Mutating a minibinder against a putative Aequorivita antitoxin

The target is a putative toxin-antitoxin system antitoxin component of the TIGR02293 family, from Aequorivita.

Target sequence, possibly one domain of the protein: MLIRTNVVILKTNVFAMSYDEQNIAINEVNESLSVYVKNIGNVSRKISFADFFQDKMLLVQAIRRGLPYSIFSQIKSFTPFTDADWAEYLDLSSKTLQRYRDDKNFYFKPIHSEKIFELAEVTNFGIEVFGSSEKFYRWLNSPTYSLNGHKPGELIKDSYGKEMVMAELNRIEHGIFA

Starting binder sequence: KPREDMTPEELAEADEVQRILVKVANIVLKNKLAKARMYLAKGYIDEDEYEREVESAYLDYQAALDEAYQ

The predicted pose of the binder on its target:
Amino acid sequence: MLIRTNVVILKTNVFAMSYDEQNIAINEVNESLSVYVKNIGNVSRKISFADFFQDKMLLVQAIRRGLPYSIFSQIKSFTPFTDADWAEYLDLSSKTLQRYRDDKNFYFKPIHSEKIFELAEVTNFGIEVFGSSEKFYRWLNSPTYSLNGHKPGELIKDSYGKEMVMAELNRIEHGIFA
Amino acid sequence: KPREDMTPEELAEADEVQRILVKVANIVLKNKLAKARMYLAKGYIDEDEYEREVESAYLDYQAALDEAYQ
Repeated sequence: MLIRTNVVILKTNVFAMSYDEQNIAINEVNESLSVYVKNIGNVSRKISFADFFQDKMLLVQAIRRGLPYSIFSQIKSFTPFTDADWAEYLDLSSKTLQRYRDDKNFYFKPIHSEKIFELAEVTNFGIEVFGSSEKFYRWLNSPTYSLNGHKPGELIKDSYGKEMVMAELNRIEHGIFA
Repeated sequence: KPREDMTPEELAEADEVQRILVKVANIVLKNKLAKARMYLAKGYIDEDEYEREVESAYLDYQAALDEAYQ
């Protein structure tokens, strides 16, 4: 049983893996993705999330089959979003997500699977631009002049807002001095 | 398919998948705990949110192990 006090948690948590070590974690998550993809698309070789997002047929197959909760859980670990953020982005209650976790035969519906993959893709690019998931999260929560004062994290809830955020990330990468 | 009905090649593949899933479950837990601790320290989440994130990380871990051993 998890101890619910911060004092006990801090005393028992003796490792200090830096969140900035996510590049190593991304490689390990890519191994798990390769296992999942082998089962849905007859892909016999290892792939990365970057390779996966470039293969539109494989993406369609994965979305149609639906994500198991375990793949969603892995995606949560390398993205900057909290569980509360994810519940909001998916428009699901925390109780609903808990029920999905407890259902060994559960697969996300296509609309939720697609949103999960979209946010993973945005995260991969955001980490590339800012150098770390934490720096990207800080930017997501900062009112941004070029986005008319909106926080980028508020805009990524839907496809048009995501496109605006991706365009801004691209501008930051290429036009910081302009 | 029960392990007793598997060929040696099927058994090796199943064992490799299990090893990968357990390895990833451990890494995922470590990442989620490190993120929660950092977010609390930086003030992105309060103590109630921190406790919920930690609890969720352990529940996700248990579910991942259950899958790996099934």

All structures here are computer models, and all binding outcomes are predictions rather than measurements.

Step 1. V28I+E53S changes both binder helices. V28 rests against target Q74 and S77, while E53 contacts target T82 and hydrogen-bonds to the backbone of D83, despite their like charges. Would swapping the starting design for this variant improve predicted binding? Result: No, a large setback. The model cannot place the variant reliably. Isoleucine may crowd its site, or serine may be too short to reach the target backbone.

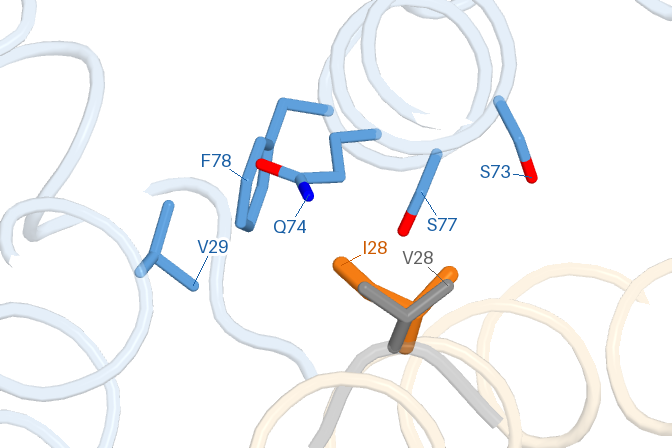
V28I beside target Q74 and S77, with the old side chain gray, the new one orange and target residues blue. The close-ups each come from a single predicted structure, whose polar contacts are dashed; a bond that most other predictions lack is treated as absent in the text.

Step 2. E55K reverses a charge on the binder's second helix, where E55 makes no lasting target contact. What would you expect it to do to binding strength, if anything? Result: Probably strengthen it, the prediction says, and E55K is carried forward. K55 makes no lasting contact either, so the contacts do not explain the gain.

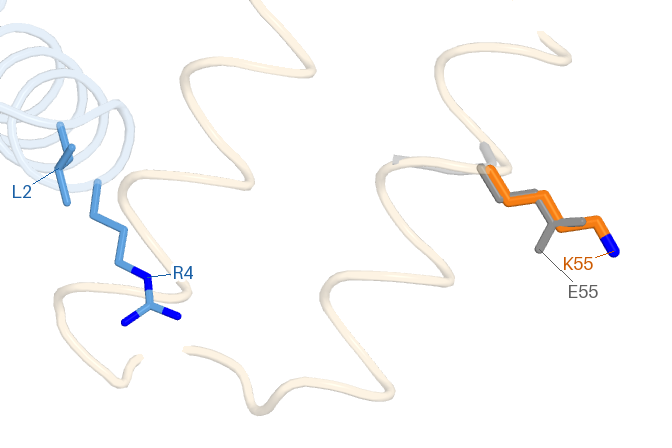
E55K with target L2 and R4.

Step 3. K23Y+A34L alters the binder's first helix, where K23 forms a salt bridge with target E28 and A34 grazes target V14 and M17. Quick check on the prediction: gain, loss or wash? Result: A large loss, with no dependable binding arrangement. Tyrosine gives up the charge pairing and leucine adds bulk at the edge of the interface, and either could be responsible.

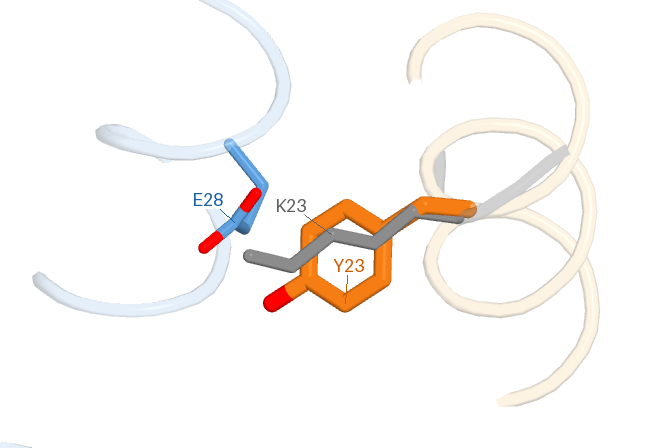
K23Y near target E28, overlaid on the earlier design's pose.

Step 4. E53K+L59D replaces the binder glutamate beside target T82 and D83, and a leucine lying against target R101. By your best estimate, does it strengthen, weaken or preserve binding? Result: It weakens binding greatly, by the computed estimate, and the binder finds no convincing position. Both new charges look complementary to their target neighbors. However, lysine cannot accept a backbone hydrogen bond as glutamate can, and aspartate lacks leucine's nonpolar surface, which may matter more.

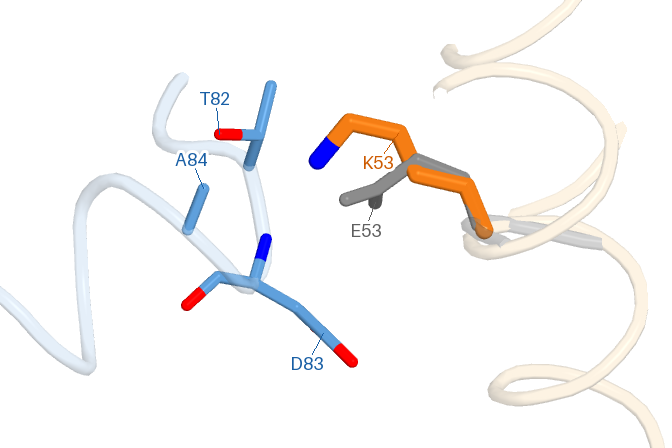
E53K near target T82, D83 and A84, overlaid on the earlier design's pose.

Step 5. In K32F+R37E, the outgoing binder K32 hydrogen-bonds to target S73, leans on S77 and sits near the like charge of K76. Binder R37 only brushes target V14. Would this variant improve on the best design so far in the model? Result: Yes, an improvement, and both mutations stay. F32 lies against target K76 and S77, while E37 has no persistent contact. Replacing charge repulsion with a ring against lysine's hydrocarbon stem plausibly outweighs the lost hydrogen bonds, although E37 may also contribute.

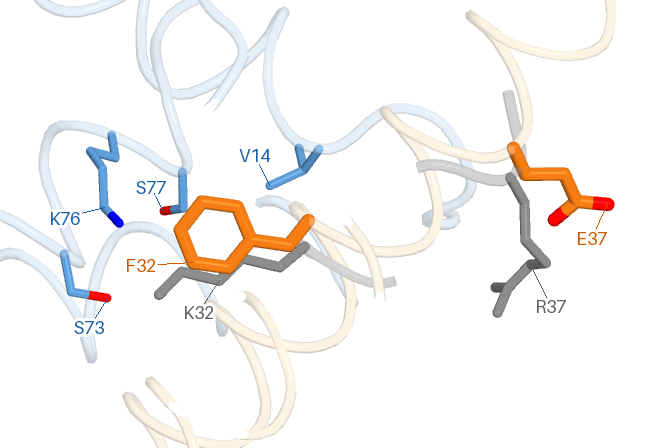
K32F+R37E with target V14, S73, K76 and S77.

Step 6. M38I+E53K replaces the binder methionine touching target F15 and E134, along with the glutamate bonded to the backbone of target D83. What effect on binding would you expect? Result: Probably a severe weakening, as predicted, with the binder's placement left uncertain. The lost backbone bond is again a suspect, but branched isoleucine may also fit poorly where flexible methionine sat.

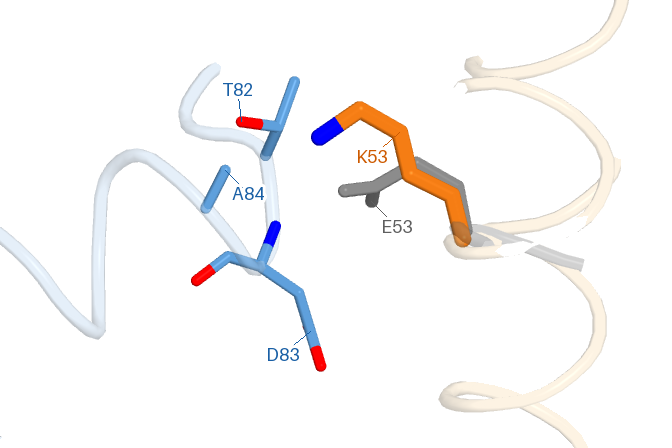
E53K with target T82, D83 and A84, superimposed on the earlier design's pose.

Step 7. K23R+D60N makes conservative swaps. Binder K23 pairs with target E28, while binder D60 hydrogen-bonds to target Y69 and S73 and forms salt bridges with K76 and R101. Is the prediction a gain, a loss or a wash? Result: A loss. R23 keeps the salt bridge to E28, but N60 only skims its former partners. Since asparagine is about the size of aspartate, the missing negative charge is the likely cause.

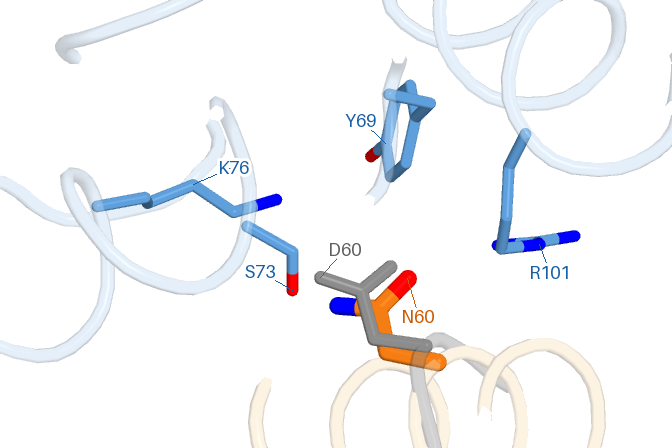
D60N among target Y69, S73, K76 and R101.

Step 8. E53K+L59R puts positive charges on the binder where E53 meets target T82 and D83 and L59 meets target R101. Would you estimate that it strengthens, weakens or preserves binding? Result: It weakens binding sharply, by this prediction, and no trustworthy complex emerges. R59 could repel R101. Yet the oppositely charged L59D fared as badly alongside E53K, which suggests the shared lysine or the loss of leucine as the problem.

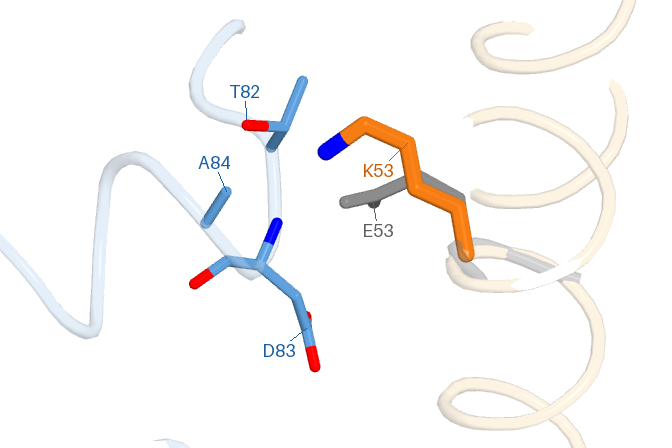
E53K beside target T82, D83 and A84, laid over the earlier design's pose.

Step 9. In L21S+Y44M, binder L21 lightly touches target S32. Y44, in the binder's connecting loop, hydrogen-bonds to target E134 and rests against it and Y137. Would switching to this variant improve predicted binding? Result: No, it is a lateral change, and it is not kept. S21 has no regular contact. M44 loses the hydrogen bond but lies along target E134, Y137 and R138, and binder K42 gains a salt bridge to E134. These new contacts may offset the losses.

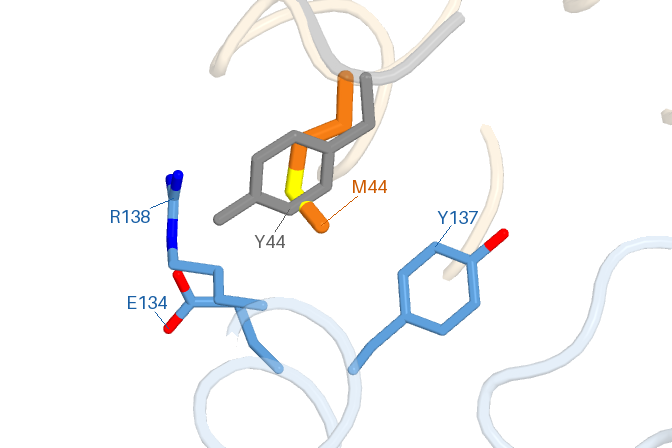
Y44M with target E134, Y137 and R138.

Step 10. V28W+D60S replaces the binder valine against target Q74 and S77, and the aspartate linking target Y69, S73, K76 and R101. What should this do to binding strength, if anything? Result: Probably weaken it a great deal, according to the model, which cannot settle on a placement. Tryptophan may be too large for the valine's site, and serine cannot form the aspartate's salt bridges.

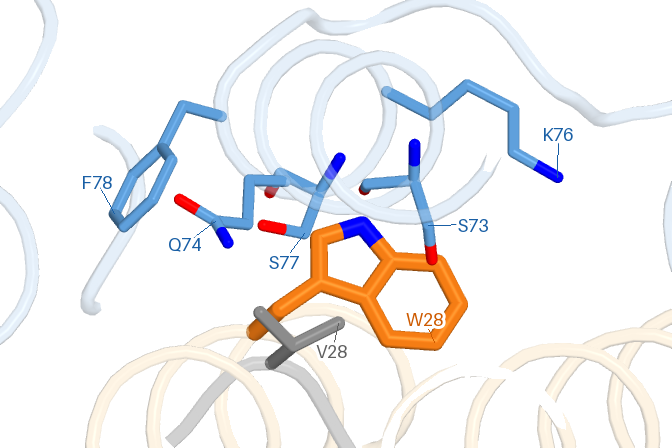
V28W near target Q74, S77 and F78, overlaid on the earlier design's pose.

Step 11. Y44N+D60Y changes the binder tyrosine lying on target E134 and Y137, and the aspartate paired with target K76 and R101. Gain, loss or wash in the model? Result: A heavy loss, with no reliable docking. Asparagine offers less packing surface than tyrosine or the methionine tolerated earlier, while Y60 puts a bulky neutral ring between positive charges. Both may hurt.

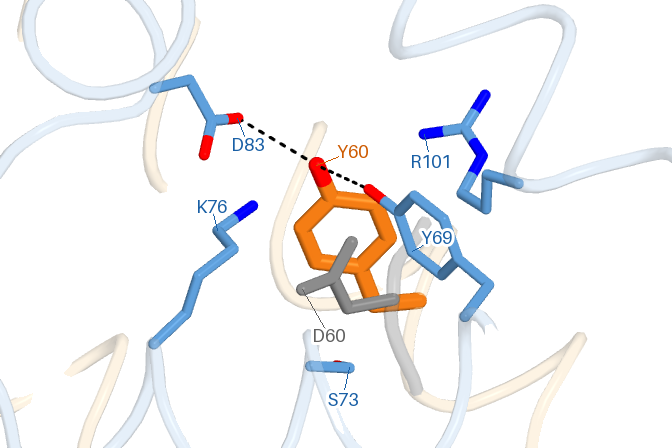
D60Y with target Y69, S73, K76, D83 and R101.

Step 12. In K35I+E67R, the outgoing binder K35 touches target F15 and P80 and hydrogen-bonds to the backbone of K76, T79 and F81. Binder E67 hydrogen-bonds to target S70. What is your estimate: stronger, weaker or preserved binding? Result: Much weaker, by the computed estimate, with the bound position in doubt. Lysine's amino group suits a cluster of backbone carbonyl oxygens, and isoleucine has nothing to donate to them. That is a likely cause, though R67 may share the blame.

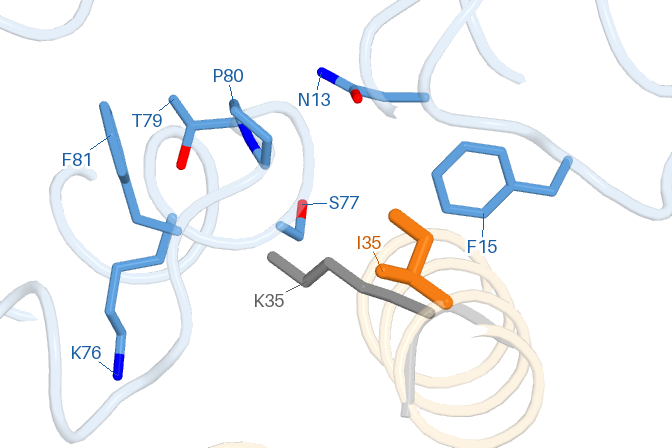
K35I near target K76, T79, P80 and F81, superimposed on the earlier design's pose.

Step 13. I45V+Q70D changes binder I45, which grazes target T82, and the binder's terminal Q70, which grazes target K104. Would this variant be a predicted improvement on the best design so far? Result: No, a lateral change, and it is set aside. V45 still grazes T82, and D70 forms a salt bridge with K104. A charge pair at a chain end may be too mobile and exposed to add much.

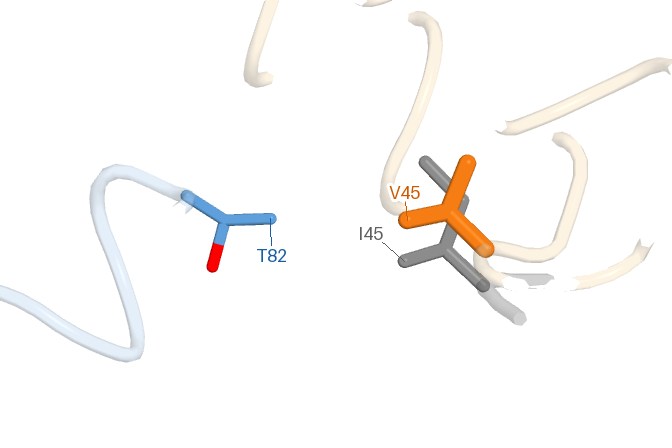
I45V beside target T82.

Step 14. V24S+I27V shrinks side chains on the binder's first helix. V24 sits against target E28, S32 and Q74, and I27 against target A25 and E28. How would you expect binding to respond? Result: It probably strengthens, by this prediction, and both mutations are kept. S24 hydrogen-bonds to Q74, and V27 retains isoleucine's partners. Binder K23 loses its salt bridge to target E28, while binder E16 is no longer close to the like charge of target E31. Serine may suit this polar patch better than valine, but neither mutation is tested alone.

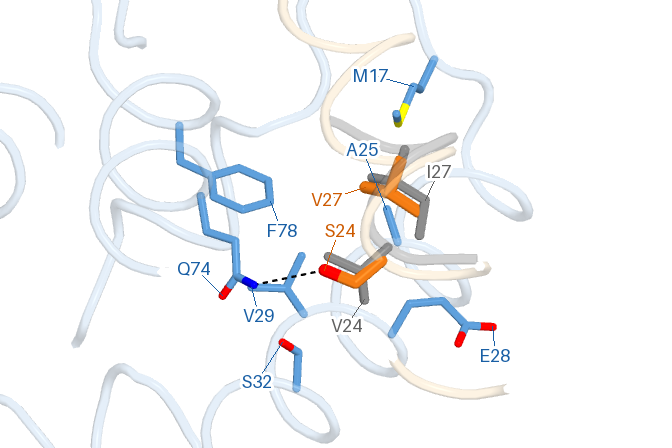
V24S+I27V with target A25, E28, S32 and Q74.

Step 15. E13Q+D60E alters binder E13, which forms a salt bridge with target K38, and D60, which does so with target K76 and R101. Does the model call it a gain, a loss or a wash? Result: A loss. Q13 keeps only faint contact with K38. E60 still bonds to target Y69, S73 and K76, but loses the salt bridge to R101 and approaches the negative D83. Glutamate may be too long here, although neutralizing E13 could also explain the decline.

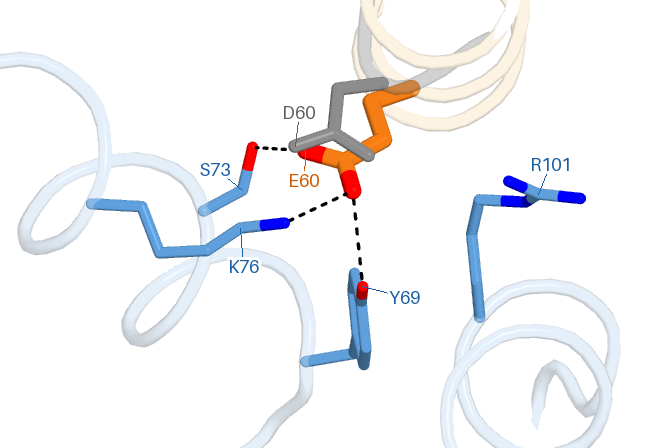
D60E among target Y69, S73, K76 and R101.

Step 16. K35F+E53K replaces binder K35, bonded to the backbone of target K76, T79 and F81, and binder E53, bonded to the backbone of target D83. Would you estimate that binding strengthens, weakens or holds? Result: It weakens greatly, by this prediction. The binder shifts: F35 lies against target Q22 and S133, K53 hardly reaches target T82, and binder Y39 loses contact with T82. Those backbone bonds probably help hold the binder in position.

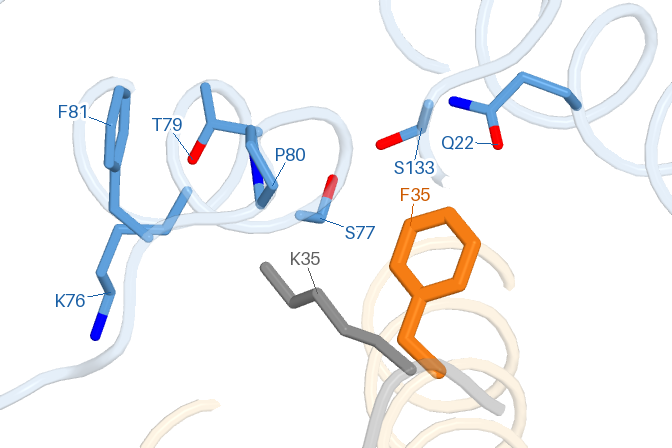
K35F with target Q22, K76, T79, P80, F81 and S133.

The best design overall comes from step 14 and carries V24S+I27V+K32F+R37E+E55K. It is predicted to bind far better than the starting design, and its interface is modeled with confidence.

Final binder sequence: KPREDMTPEELAEADEVQRILVKSANVVLKNFLAKAEMYLAKGYIDEDEYEREVKSAYLDYQAALDEAYQ

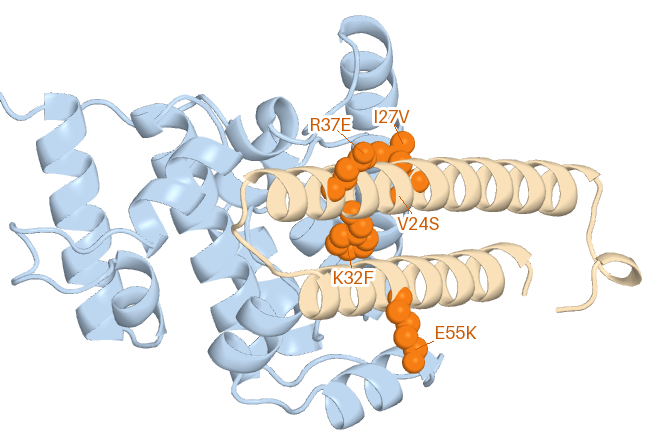
The final complex, with the target pale blue, the binder pale orange and side chains that differ from the start shown as orange spheres.

What does this target want from a binder? The predictions favor polar side chains of the right charge and reach: lysine at binder position 35 for the target backbone at K76, T79 and F81, glutamate at 53 for the backbone of D83, and aspartate at 60 between K76 and R101. Every variant changing one of these fares worse, though each also carries another mutation.

Around them, the favored binder has F32 against target K76 and S77, a small hydrogen-bonding S24 at Q74, and compact valines at 27 and 28. Binder L59 lies along target R101, E13 pairs with K38, and M38, Y39 and Y44 cover the target surface around P80, T82, E134 and Y137, with methionine also tolerated at 44. Binder K55 helps for reasons the contacts do not show.

The predictions argue against neutralizing or lengthening binder D60, making position 35 nonpolar, and probably against adding bulk at 28. They also discourage putting lysine at 53 merely because target D83 is negative, since the existing backbone hydrogen bond appears to be worth more than the prospective charge pair.